The target is a DUF2508 domain-containing protein from Eubacteriaceae: MKMTEYIQESNGIENRKKQWKEVLKTISKKTAEQLERERIRQEEKDFVQLINQAKEDWKNAQIYFEEVTDPDLIELAIYQMEAAKVFYMYLLKEAKRKGISA

The starting binder is a 122-residue nanobody: QVQLVESGGGSVQPGESLRLSCQASGRLSDFLAVAWYRQAPGKQRELVARITSKGRTDYGDSAWGRFTISRDNTRNTVYLQMTSLNVEDTAVYYCNGLLDIDSVPDPAFSYWGRGTQVTVSS

Predicted structure:
């Protein structure tokens, strides 16, 4: 094999490697963008589930208030409902600020 | 915005009766409970009576079986019937509503009326 043919073939391989590196960068960028979109979707799903749990906690506090018979516990039941409602309303405000539909 | 408006206050002599009204601007079914509180000068506000949307009633110590809370869904009104009034019942009486979670989306947890004065004096 002549030295000039080896150098010329080596330059062709380097150009193909450079092209393949650009293709791999593009694929990696598209994959990273897909993973980022999936991460954002999962964060939104987790936040919606937090909202749904907070609403259920408020409903459960309301059920407790409706069933409590001990007069010394009625005020506690009211405070528990208020706390649960405030947290639920906070999460709804955060969803609106984040653009999450809940 | 939901509003609660008290009426029926006034001046009476000891032993007489009054009926207070609390009218909701919306539906009474939007409230889990409606309550009457009172505050005399220099005293903390205290519960007088509460009625839930299901009709359960609770009375504060100040009522001593003299007061009766009731509701009329067709008039969107909660009543406090007060009998055997004495000077110690002199106070501003406030209506309070607790929002049912399944009701209209209003951010406030509870709603207060402006109050109605009850004065018992000879």

The site is mostly helical. Target Trp58, Phe65, Ile74, Ile78 and Met81 offer a hydrophobic surface, accompanied by polar Gln62 and charged residues such as Lys59, Glu66 and Lys85. The nanobody approaches with all three CDR loops, and its residues are numbered sequentially rather than by an antibody scheme. All structures and binding effects described here come from calculation, not experiment. Each mutant is compared with the parent, the best design up to that point.

We begin in CDR3 with Phe109Ala, which removes a ring lying against target Ile78, Met81, Glu82 and Lys85. Predicted affinity rises, and the mutant becomes the parent. Ala109 makes no lasting contact, and binder Asp100 loses its hydrogen bond to target Gln62. However, binder Leu98 now reaches Met81, and binder Pro105 meets Trp58 and Met89. The ring may have kept the rest of the loop from settling.

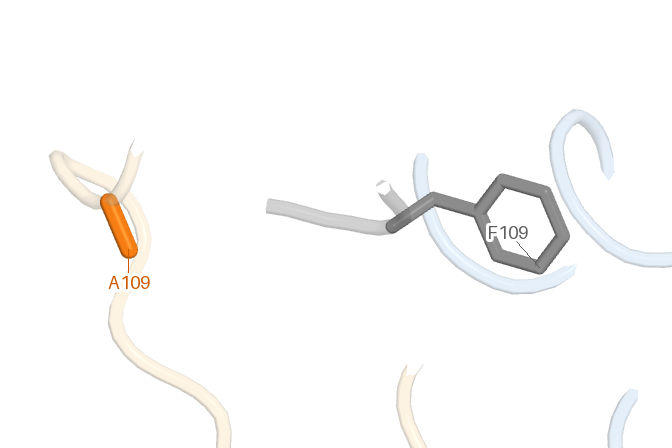
Phe109Ala, with no target residue near enough to draw; close-ups show the old side chain in gray, the new in orange and target residues in blue. Throughout, dashed lines are the polar contacts of just the one model drawn; the text follows the consensus of the predictions, so the two can differ.

Asp106Tyr replaces a CDR3 residue that only grazes target Met89. The mutant ranks far worse, and no reliable bound arrangement emerges. So light a contact does not explain the loss, though the loop's shape may depend on the aspartate.

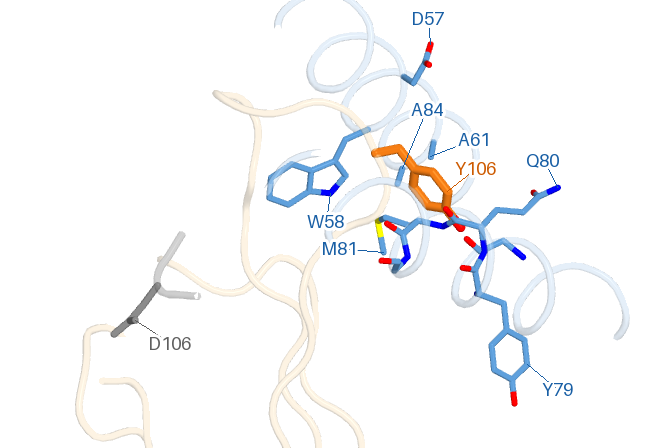
Asp106Tyr, with target residues including Trp58, Met81 and Glu82.

Binder Ile101 rests on target Lys55, Trp58, Lys59 and Gln62, and its backbone hydrogen-bonds to Gln62. With Ile101Arg, predicted affinity falls sharply and the binder's placement becomes uncertain. A positive charge is probably unwelcome beside these lysines.

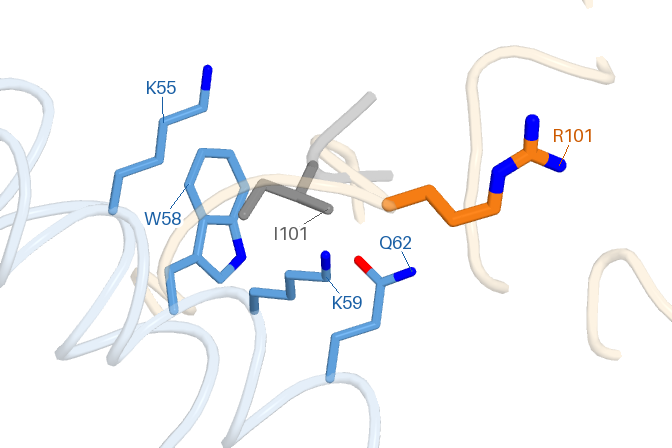
Ile101Arg, with target Lys55, Trp58, Lys59 and Gln62.

In CDR1, Leu32His alters a side chain nestled among target Gln62, Phe65, Glu66 and Met81. Predicted binding is greatly reduced, with no dependable model of the complex. A flat, polar ring is presumably a poor replacement for leucine against phenylalanine and methionine.

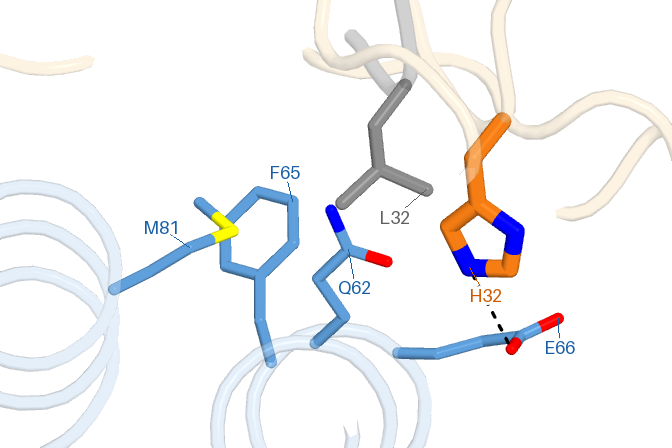
Leu32His, with target Gln62, Phe65, Glu66 and Met81.

Leu32Arg puts a long, charged side chain into the same spot. This mutant ranks worse, by less than the histidine, and also lacks a trustworthy pose. Target Glu66 might offer some compensation for the charge, but apparently too little to replace leucine's fit.

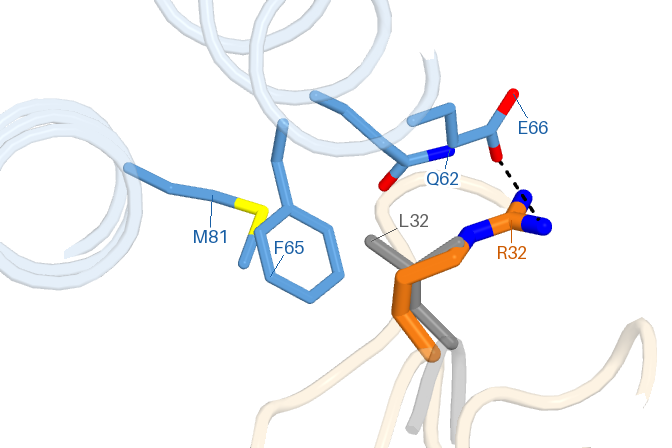
Leu32Arg, with target Gln62, Phe65, Glu66 and Met81.

Leu98Thr shortens a CDR3 side chain that touches target Phe65, Ile78, Met81 and Glu82. Predicted affinity is much lower, and the binder finds no convincing position. Threonine, smaller and more polar, likely leaves this hydrophobic patch poorly covered.

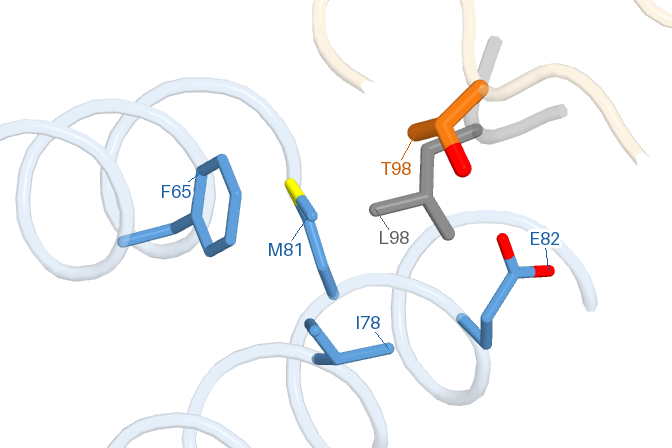
Leu98Thr, with target Phe65, Ile78, Met81 and Glu82.

Pro105Ser replaces the CDR3 proline that leans on target Trp58 and Met89. Predicted binding is improved, and the substitution is carried forward. Ser105 has no persistent partner, and binder Arg50 leaves target Phe65, but binder Asp100 regains its hydrogen bond to Gln62 and binder Asp102 forms a salt bridge with Lys59. A freer backbone may let these neighbors line up with the target.

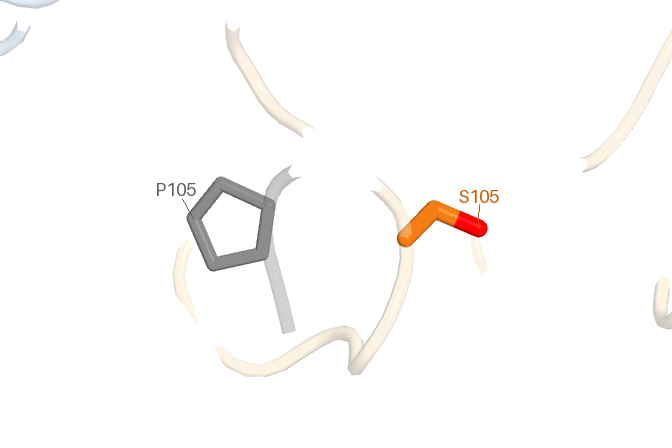
Pro105Ser, with no target residue near enough to draw.

In CDR2, Asp58Trp enlarges a residue lying against target Ile74. The mutant ranks worse. The new tryptophan touches both Phe65 and Ile74, but binder Arg50 loses the salt bridge it makes with target Glu75 in the parent. The aspartate may help position that arginine, a service that extra hydrophobic contact would not replace.

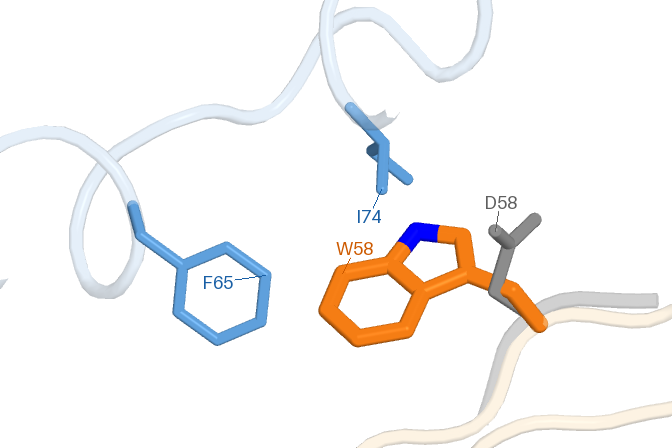
Asp58Trp, with target Phe65 and Ile74.

Binder Arg56, also in CDR2, hydrogen-bonds to the backbone of target Glu66 and Val68, where a helix gives way to a loop. Arg56Lys keeps the positive charge, and predicted affinity falls. Lys56 holds no stable contact. Binder Leu99 gains target Lys85, while binder Ala33 and Asp58 part from Phe65 and Ile74. Arginine's broad guanidinium group can span neighboring carbonyls, which lysine seemingly cannot do here.

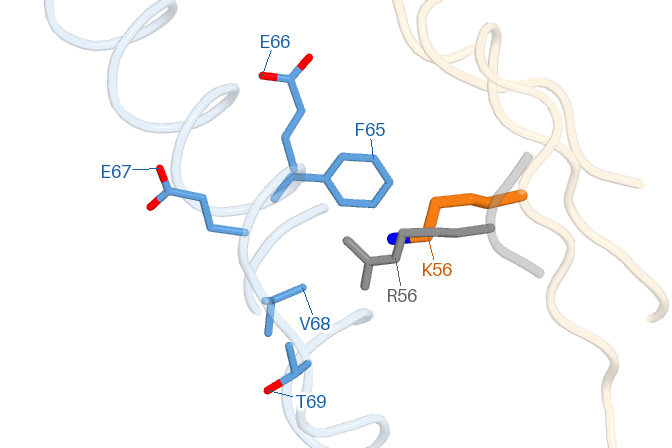
Arg56Lys, with the target stretch from Phe65 to Thr69.

Ile101Trp returns to the isoleucine that, in this parent, contacts target Trp58, Lys59 and Gln62. Predicted binding is essentially unchanged, and the parent stays. The tryptophan keeps those contacts and the backbone hydrogen bond, and it adds Lys55. Meanwhile, binder Ala33 and Leu98 lose Phe65, and the salt bridge from binder Asp102 to Lys59 breaks. The gain and losses appear to cancel.

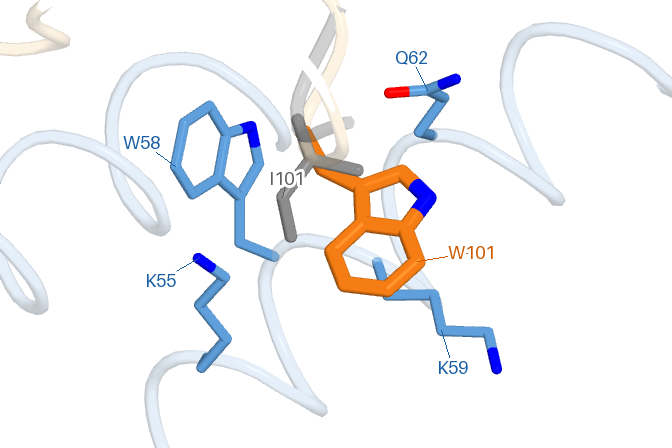
Ile101Trp, with target Lys55, Trp58, Lys59 and Gln62.

Ile101Phe offers the same target residues a smaller aromatic ring. Here predicted affinity is lower. Phenylalanine also reaches Lys55, keeps the backbone hydrogen bond and costs the Asp102 salt bridge. Unlike tryptophan, it gives up packing against Gln62, which may tip the balance.

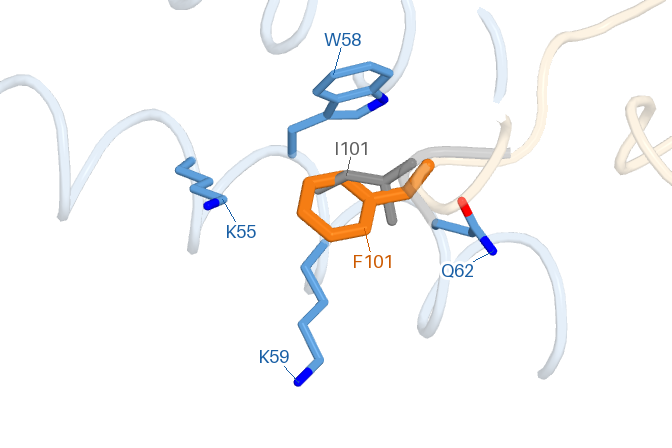
Ile101Phe, with target Lys55, Trp58, Lys59 and Gln62.

Asp58Leu places an aliphatic side chain where the binder's aspartate meets target Ile74. The mutant ranks far worse and cannot be placed reliably. Taken with the tryptophan, this suggests that the aspartate has a polar or structural role that its hydrophobic neighbor does not reveal.

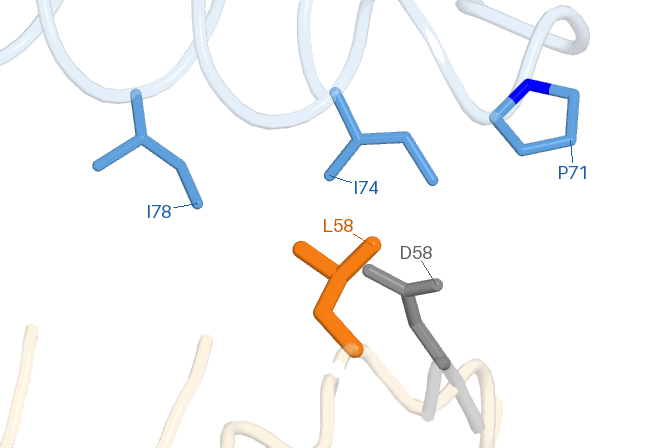
Asp58Leu, with target Pro71, Ile74 and Ile78.

Arg56His tests a ring in place of the arginine bonded to the backbone of target Glu66 and Val68. Predicted binding is reduced. The binder shifts, bringing His56 against Ile74. Binder Lys54 now contacts Phe65 and Glu66 and bonds to the Glu66 backbone, but binder Leu32 loses Glu66, Ala33 loses Phe65, and Arg50 loses its salt bridge to Glu75. Like lysine, histidine seems unable to supply arginine's anchoring.

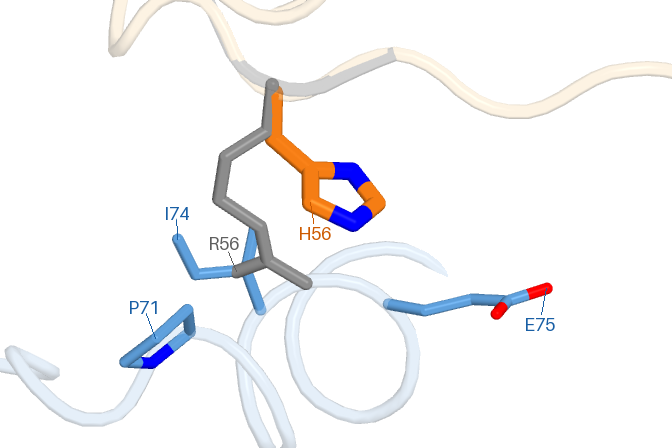
Arg56His, with target Pro71, Ile74 and Glu75.

Asp102Glu adds one methylene to the CDR3 residue paired with target Lys59. Predicted affinity falls. The glutamate only brushes the lysine, although binder Val104 picks up Trp58. The salt bridge probably depends on side-chain length as well as charge.

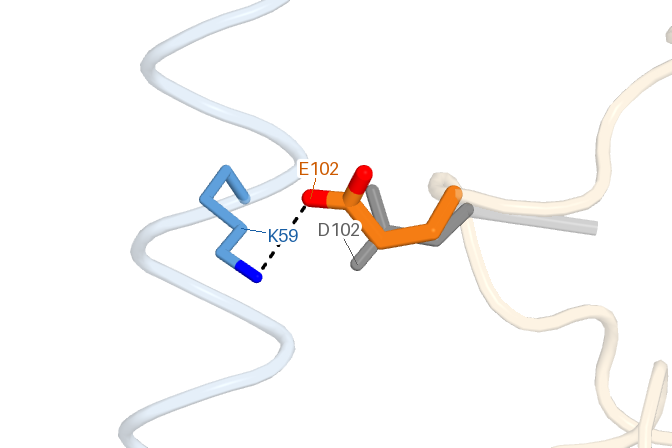
Asp102Glu, with target Lys59.

Leu32Phe keeps hydrophobic character at the CDR1 position facing target Gln62, Phe65, Glu66 and Met81. Predicted affinity drops steeply, and the complex has no well-supported pose. Since histidine and arginine also rank below leucine, the space likely selects for leucine's size and branched shape.

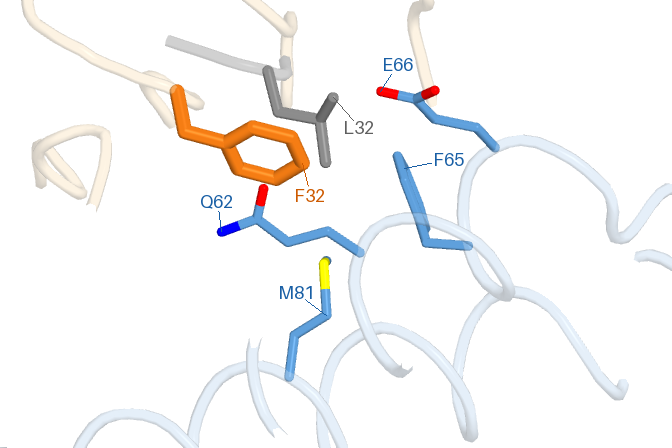
Leu32Phe, with target Gln62, Phe65, Glu66 and Met81.

Ala109Pro revisits the alanine introduced earlier, which has no regular contact with the target. The mutant ranks far better and becomes the parent. Pro109 sits against target Met89, and the backbones of both Pro109 and binder Ala108 hydrogen-bond to target Lys85, while binder Asp58 leaves Ile74. Proline restricts the backbone and may hold its carbonyls toward the lysine. Removing a proline at 105 and adding one at 109 are both favorable, so the value of rigidity seems to depend on its place in the loop.

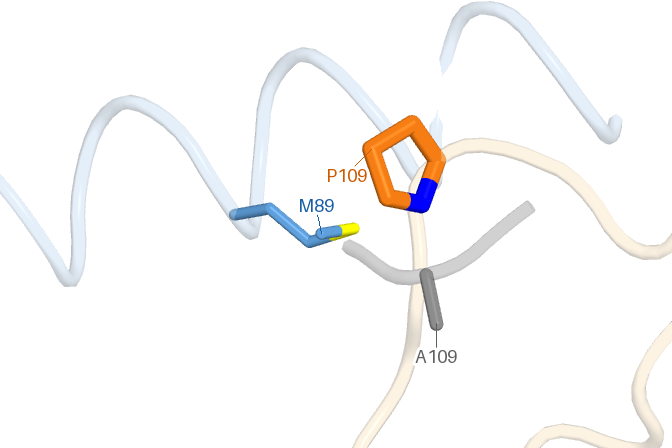
Ala109Pro, with target Met89.

Leu28Ile changes the branching of a CDR1 residue that makes no sustained contact with the target. Predicted binding is about the same, and the parent is retained. The isoleucine also stays clear of the target, as expected for a conservative change away from the interface.

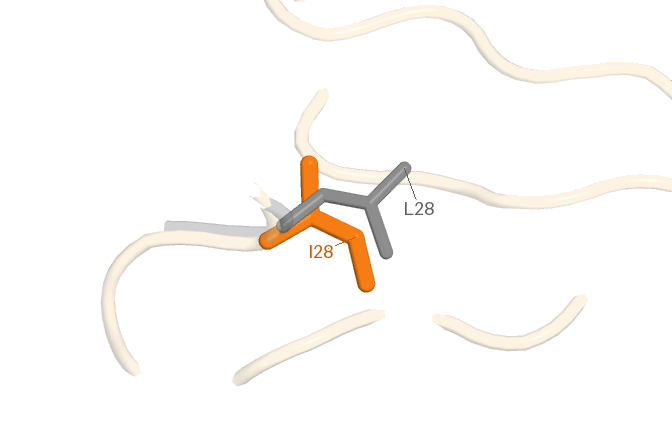
Leu28Ile, with no target residue near enough to draw.

The best design overall carries Pro105Ser/Phe109Pro relative to the start, with position 109 reached by way of alanine. Its predicted affinity is far higher than that of the starting nanobody, although confidence in the modelled interface is only moderate.

Its sequence is: QVQLVESGGGSVQPGESLRLSCQASGRLSDFLAVAWYRQAPGKQRELVARITSKGRTDYGDSAWGRFTISRDNTRNTVYLQMTSLNVEDTAVYYCNGLLDIDSVSDPAPSYWGRGTQVTVSS

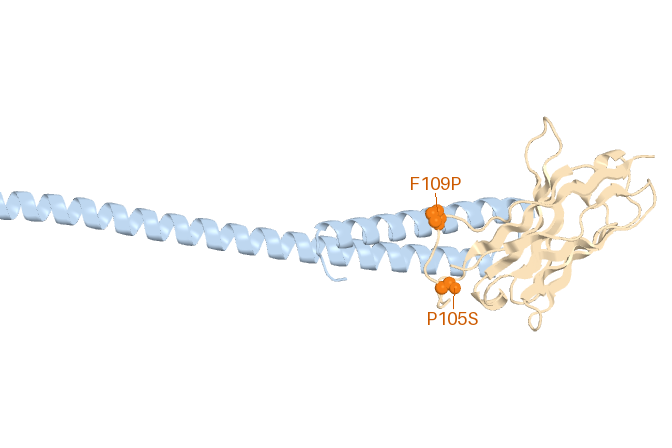
The final complex, with the target in pale blue, the binder in pale orange and the side chains that differ from the start as orange spheres.

For this target, the predictions favor a close-fitting hydrophobic center, with leucines at binder positions 32 and 98 covering target Phe65 and Met81. They disfavor rings or arginine at 32 and the smaller threonine at 98. At 101, facing target Trp58, Lys59 and Gln62, isoleucine and tryptophan serve about equally, while phenylalanine and especially arginine are best avoided.

Around that center, the predictions favor precise polar contacts: binder Arg56 at the target backbone near Val68, the short Asp102 at Lys59, and, in the final model, Arg50 at Glu75 and Asp100 at Gln62. Even a swap that preserves charge is unfavorable at 56 or 102. Aspartate is also preferred to the hydrophobic replacements tried at 58 and 106, despite its sparse contacts there. Finally, the predictions favor a CDR3 with serine at 105 and proline at 109, presenting its backbone to target Lys85 rather than a bulky ring.